# A minibinder on the strands of a ChsH2 zinc ribbon protein

An arginine stands out on one strand of this target, a positive charge right beside a hydrophobic patch of valine and isoleucine. The target is a ChsH2 rubredoxin-like zinc ribbon domain-containing protein from Candidatus Methanollivieraceae, and the binder is an 84-residue minibinder. All structures and outcomes here are computed, with each effect judged by comparing modelled interfaces rather than by experiment.

Target sequence: MMNGGYCEHCGRIFYPERKYTCPYCGSNEMKRIKLPERGRIISYAVKKDKDVVTVVELSNGCRIIGVVKGDRIKRDVKIYKNEEGIIEILKEFDLLEY

Starting binder: DEEEELLNAIAENFDDYRALLRFVRRKFGPKGLEIFMELFESIQKELEKIRDEDRKNGKDDKFRELIRAFVQVFLKEVERAKNQ

Predicted starting complex, target first:
């Protein structure tokens, strides 16, 4: 679902994917890659309205920003891209979670 | 302070990404620029949505609040990178 880029020249992984040039080195040698949907929160800051801005490190090492609504944050999260193209974090409340 | 300075730079240069990146490189060096690019682009659409919503009401307080939270995590990641 979520696609990022991989630069063959500098080896960087990034989101969102780019059409023309790598945002880090300017090379046009890039591949589209499918990003993992799972990651963990490695850093955060709390907004005044108690939503939390997080840095999520995906399982492939790519780091993205996600915003979590509410007051409960688990370290391990799943992400998805909504209809507006905004990254949302799913708090994992899977009933089969064991 | 660095938090307010970067917050203002992001808010004032939101539509001029290259100017914003020049500011970040100047203030935080090449490594700080890399961290900024890594993190900022994943939240740009949400920031744009919030800014548009604020503008409908003649405000910018939610837009700046989200920027502030982003700046706080960015500064934490810059500090973490210094300790590698």
């Amino acid at each position: 679902m979520m696609n990022g880029g991989y630069c063959e020249h500098c080896g960087r992984i990034f989101y969102p994917e780019r059409k023309y040039t790598c945002p880090y080195c300017g090379s046009n040698e890039m591949k589209r890659i499918k990003l993992p949907e799972r990651g963990r929160i490695i850093s955060y800051a709390v907004k005044k309205d108690k939503d939390v801005v997080t840095v999520v490190e995906l399982s492939n090492g790519c780091r993205i920003i996600g915003v979590v609504k509410g007051d409960r944050i688990k370290r391990d999260v799943k992400i998805y891209k909504n209809e507006e193209g905004i990254i949302e974090i799913l708090k994992e409340f899977d009933l089969l979670e064991y | 302070d660095e938090e307010e300075e970067l917050l203002n730079a992001i808010a004032e240069n939101f539509d001029d990404y290259r100017a914003l990146l020049r500011f970040v490189r100047r203030k935080f060096g090449p490594k700080g620029l890399e961290i900024f690019m890594e993190l900022f682009e994943s939240i740009q659409k949400e920031l744009e949505k919030i800014r548009d919503e604020d503008r409908k009401n003649g405000k910018d307080d939610k837009f700046r609040e989200l920027i502030r939270a982003f700046v706080q995590v960015f500064l934490k990641e810059v500090e973490r990178a210094k300790n590698q």

That arginine is the target's R63, and its neighbours are V55 and I65. The binder covers them with helices 3 and 4. Every substitution we consider is in the binder.

## The zinc ribbon and the central strands

We begin with E34Y, E41D and V73L, which together leave the predicted stability of the complex essentially unchanged. On helix 3, Y34 still touches target R12 and Y24 but gives up the salt bridge to R12, while D41 keeps its bridge to target R18. On helix 4, L73 reaches further, to target S43 and T54, but binder Q72 loses target A45. Gains and losses may cancel, and we keep the starting design.

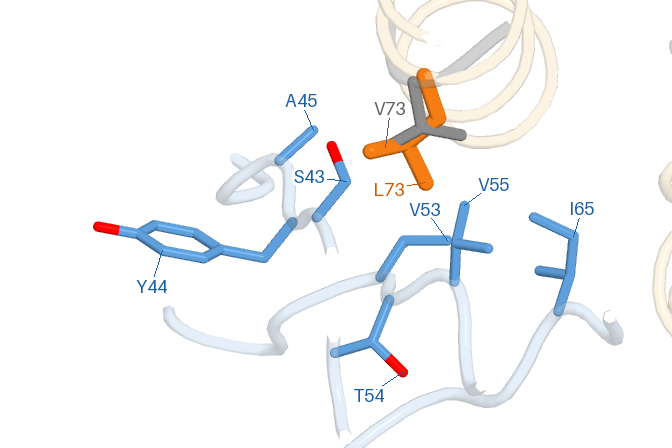
V73L beside target S43, Y44, A45, V53, T54, V55 and I65, with the old side chain gray, the new one orange and the target's residues blue. Each close-up shows one of several predicted models, with close polar atoms joined by dashes; the text follows the consensus of the predictions, so the two can differ.

L39I with K49Y is predicted to destabilize the complex severely. Both sit on helix 3, where L39 rests on target V55, R63 and I65, and K49 forms a salt bridge with target E84. Tyrosine cannot supply that charge, and isoleucine branches closer to the backbone than leucine. The variant has no reliable placement, so either could be responsible.

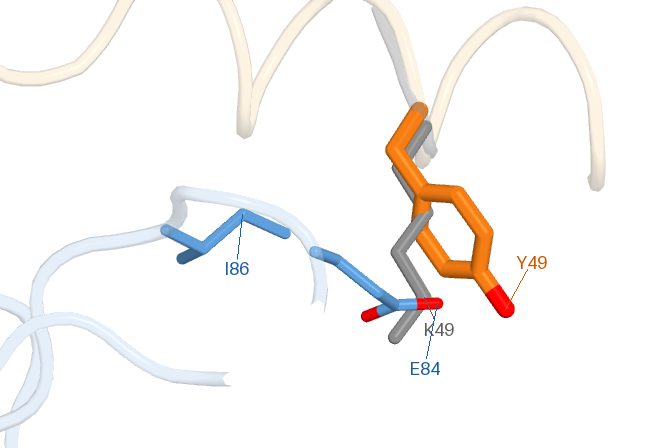
K49Y near target E84 and I86, with the variant laid onto the earlier design's pose.

Pairing L39F with I43F is also predicted to weaken the complex greatly. The original helix 3 side chains both touch target I65. Two aromatic rings may be too bulky there, though the model finds no dependable arrangement to show it.

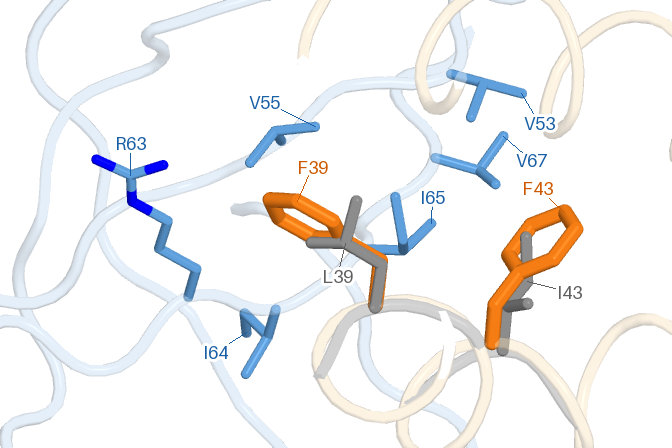
L39F and I43F near target V55, R63 and I65, overlaid on the earlier design's pose.

For K49R with K76T, the prediction is a large destabilization. Arginine keeps the charge that pairs with target E84, while threonine is probably too short to copy the hydrogen bond from helix 4's K76 to the target Y44 backbone. The binder's position becomes uncertain, and we cannot separate the two effects.

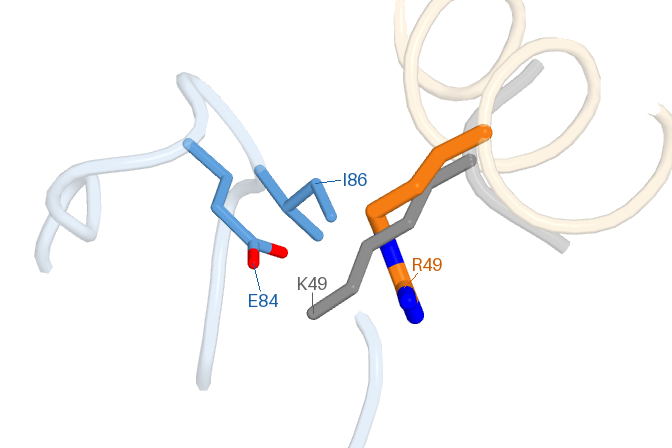
K49R beside target E84 and I86.

I43H, on its own, is predicted to stabilize the complex. Histidine lies against target I65 just as isoleucine did, and binder L66 now meets target K47. The compact, more polar ring may let the helices settle differently, though the contacts explain little. This becomes the best design so far, and H43 carries forward.

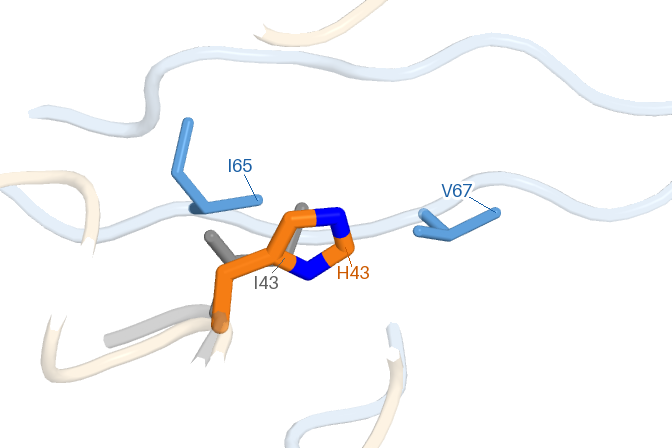
I43H beside target I65 and V67.

## The charged borders of the site

E38Q is predicted to destabilize the complex sharply. E38, on helix 3, lies against target R63, and glutamine keeps its size while removing its charge. Lost attraction could matter in this setting, but the model cannot place the variant with confidence.

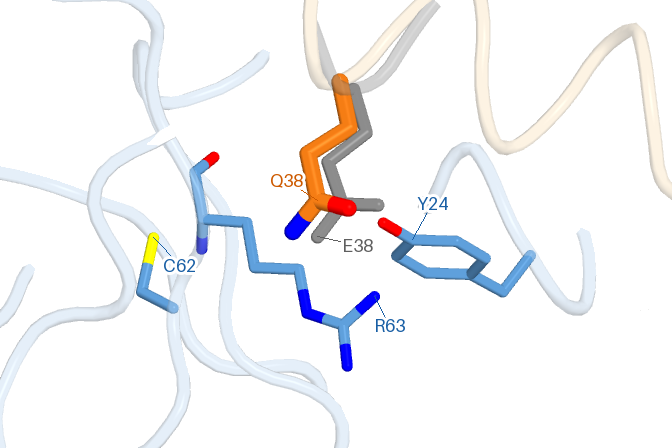
E38Q near target Y24, C62 and R63, superimposed on the earlier design's pose.

With E46Y and E65D, the complex is predicted to become more stable. Y46, on helix 3, covers target V67 and I86 as glutamate did, and a ring plausibly suits those hydrophobic partners better. D65, on helix 4, keeps the hydrogen bond to the target K48 backbone. Elsewhere, binder R80 gains a hydrogen bond to target S43, and binder V73 loses target V53. The credit belongs to the pair, and both join the best design so far.

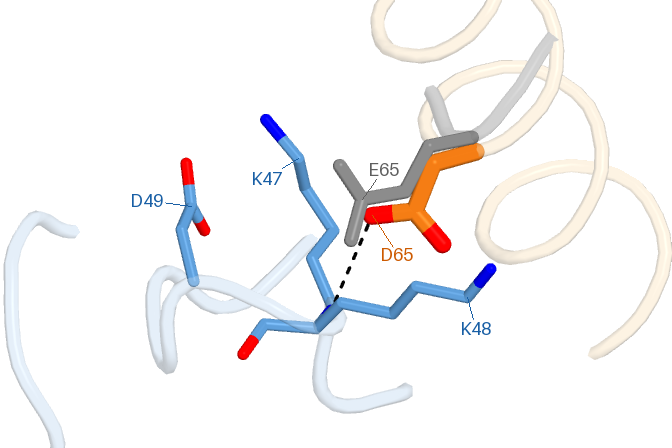
E65D beside target K47, K48 and D49.

Combining E34R, E38R and D65S is predicted to destabilize the complex heavily. R34 now faces target R12, replacing a salt bridge with like charges, and R38 likewise confronts target R63. S65 loses the bond to the target K48 backbone and only grazes K47. Binder Y46 gains a hydrogen bond to target D51, but binder E77 and R80 lose theirs to target S43. Repulsion probably contributes.

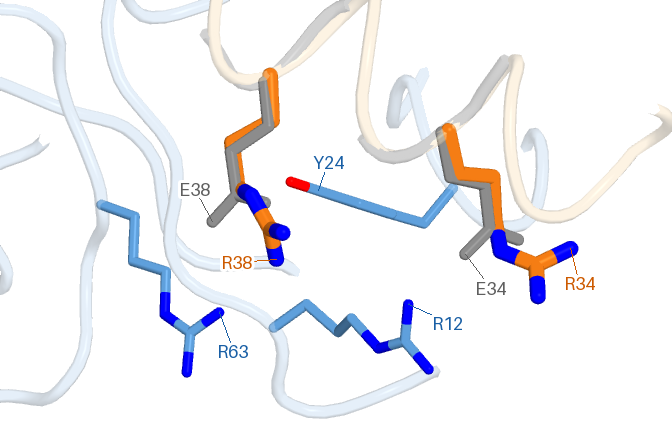
E38R and E34R beside target R12, Y24 and R63.

## Where the helices meet the sheet and its loop

H43Y brings a steep predicted drop in stability. Tyrosine keeps target I65 and adds V53, yet binder D65 loses both its packing and its hydrogen bond with target K48. The larger ring may nudge helix 4 away from that loop, so an added contact can have a cost elsewhere.

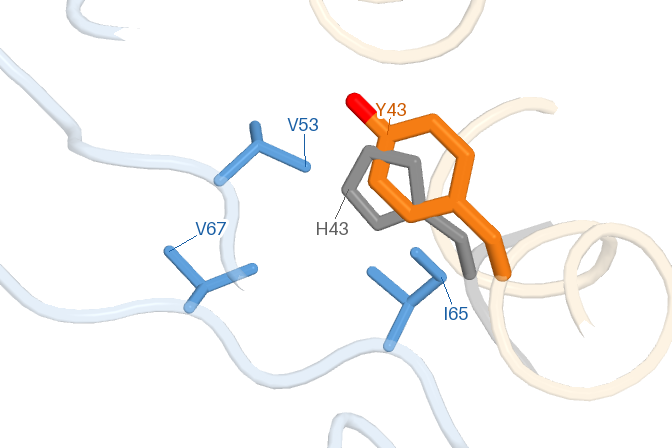
H43Y beside target V53, I65 and V67.

R68F, on helix 4, is predicted to destabilize the complex greatly. R68 only brushes target K48, and the phenylalanine variant has no trustworthy position on the target. So slight a contact does not explain the result.

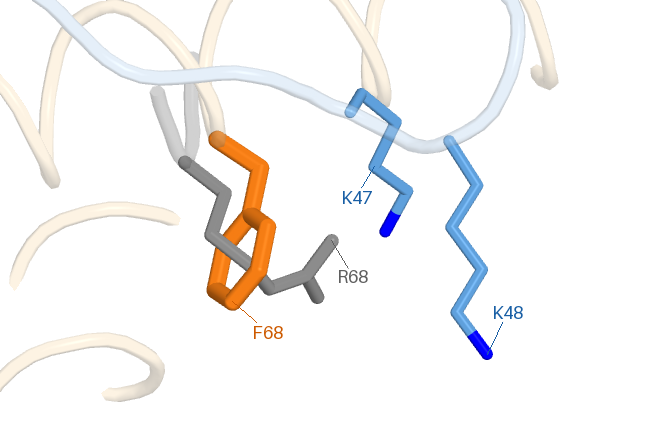
R68F near target K47 and K48.

Together, E38Q, L39F and E77F are predicted to leave the complex far less stable. All three original residues touch target R63, and E77, on helix 4, forms a salt bridge with it and a hydrogen bond with target S43. Removing two acids while adding two rings may leave the arginine poorly matched, but no convincing binding arrangement emerges.

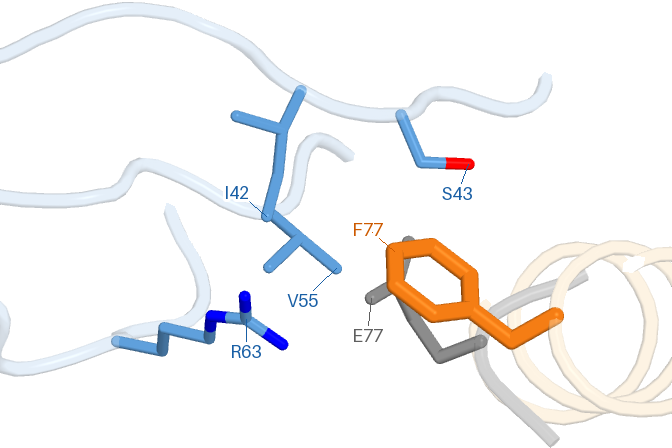
E77F beside target I42, S43, V55 and R63.

## The start of helix 3 and the polar contacts

P30K, E34D and E38Q together are predicted to stabilize the complex. Proline made no steady contact, whereas K30 hydrogen-bonds to the target Y24 backbone. D34 retains the salt bridge to target R12. Q38 stays against target R63 and adds a hydrogen bond to the target I13 backbone, a role that suits an amide. E38Q alone fared badly on an earlier background, so its effect seems to depend on its surroundings. All three enter the best design so far.

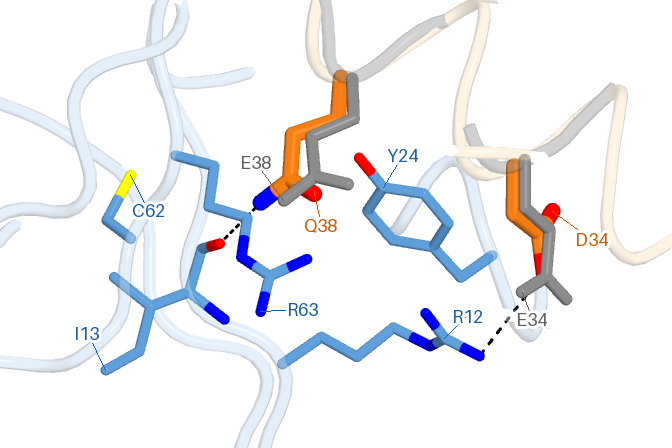
E38Q and E34D beside target R12, I13, Y24 and R63.

A large destabilization is predicted for D65V. Aspartate hydrogen-bonds to the target K48 backbone in a lysine-rich loop. Valine's side chain offers neither that bond nor a complementary charge, which may be why the model cannot settle on a placement.

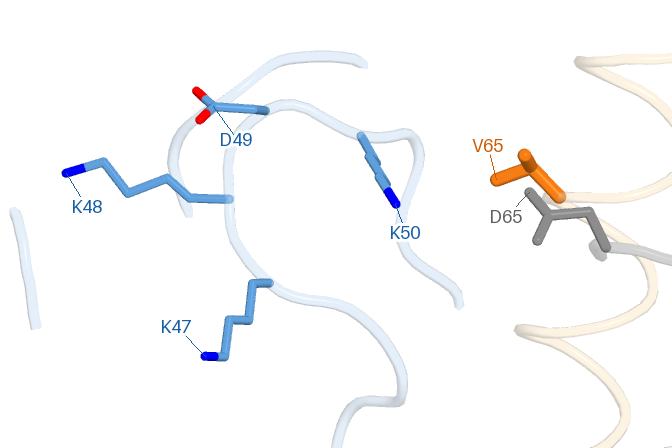
D65V near target K47, K48, D49 and K50.

Q38E with K45P makes no clear difference to predicted stability. E38 keeps target R63 but loses the bond to target I13. K45, on helix 3, rested on target G85, and proline only skims that stretch. Binder L39 also loses target R63, and binder E77 and R80 lose their bonds to target S43. These losses do not account for the neutral result, and we retain Q38 and K45.

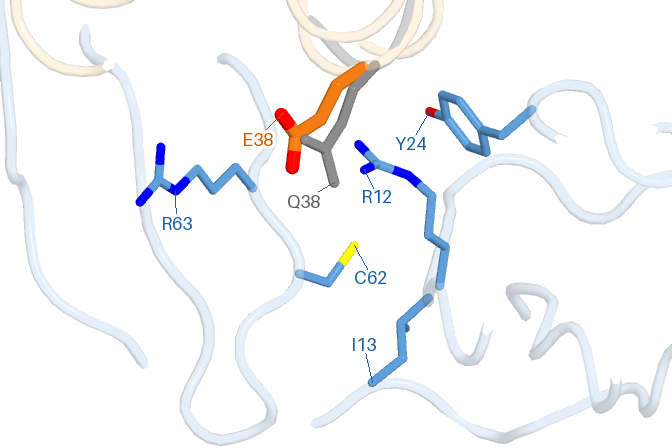
Q38E beside target R12, I13, Y24 and R63.

## Helix 4 across the sheet

E77W is predicted to destabilize the complex drastically. Glutamate touches target V55, hydrogen-bonds to S43 and pairs with R63. Tryptophan is bulky and uncharged, so it probably cannot fill this role, and the variant's placement is unresolved.

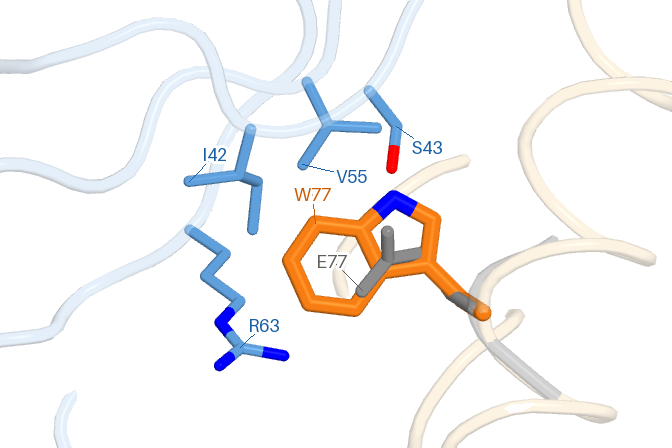
E77W near target I42, S43, V55 and R63, laid onto the earlier design's pose.

K49R with F70W is predicted to destabilize the complex, though less severely. R49 preserves the salt bridge to target E84 but loses the packing on I86. W70, on helix 4, touches target I65 as phenylalanine did. Binder Q38 and K45 lose target I13 and G85, respectively, and binder K30 nears the like charge of target R12. The larger side chains may shift helix 3, and we keep neither.

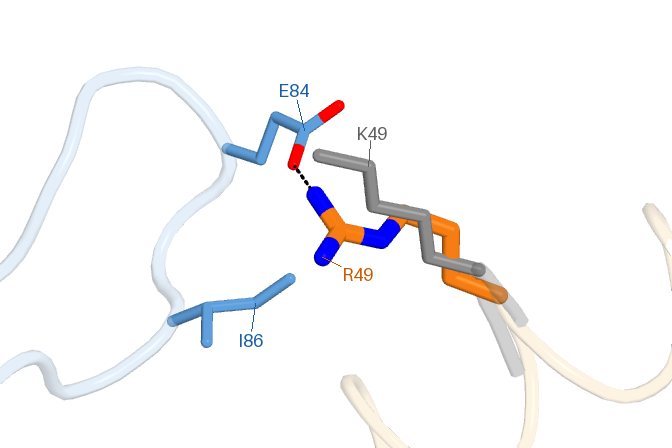
K49R beside target E84 and I86.

## The whole interface

The best design overall carries P30K, E34D, E38Q, I43H, E46Y and E65D. Its interface is confidently modelled, and the complex is predicted to be far more stable than at the start.

Final binder: DEEEELLNAIAENFDDYRALLRFVRRKFGKKGLDIFMQLFESHQKYLEKIRDEDRKNGKDDKFRDLIRAFVQVFLKEVERAKNQ

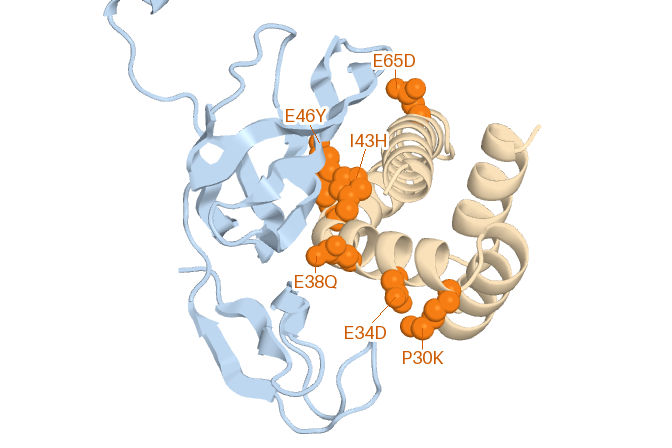
The final complex, with the target pale blue, the binder pale orange and side chains that differ from the start as orange spheres.

So what does this target want? At the centre, the predictions favor moderate bulk over target V55 and I65, supplied by binder L39, H43, F70 and V73. Histidine at 43 is preferred to both isoleucine and tyrosine. Further along, the favored design sets binder Y46 over target V67 and I86.

Around that centre, the predictions favor complementary charges: binder acids at 34, 41 and 77 for target R12, R18 and R63, and a lysine at 49 for target E84. They also favor hydrogen bonds to the target's backbone, with an acid at 65 for target K48 and, as a group with D34, binder K30 and Q38 for target Y24 and I13.

The predictions argue against setting arginines opposite the target's arginines, adding larger rings at the centre, or placing hydrophobic side chains at binder positions 65, 68 and 77.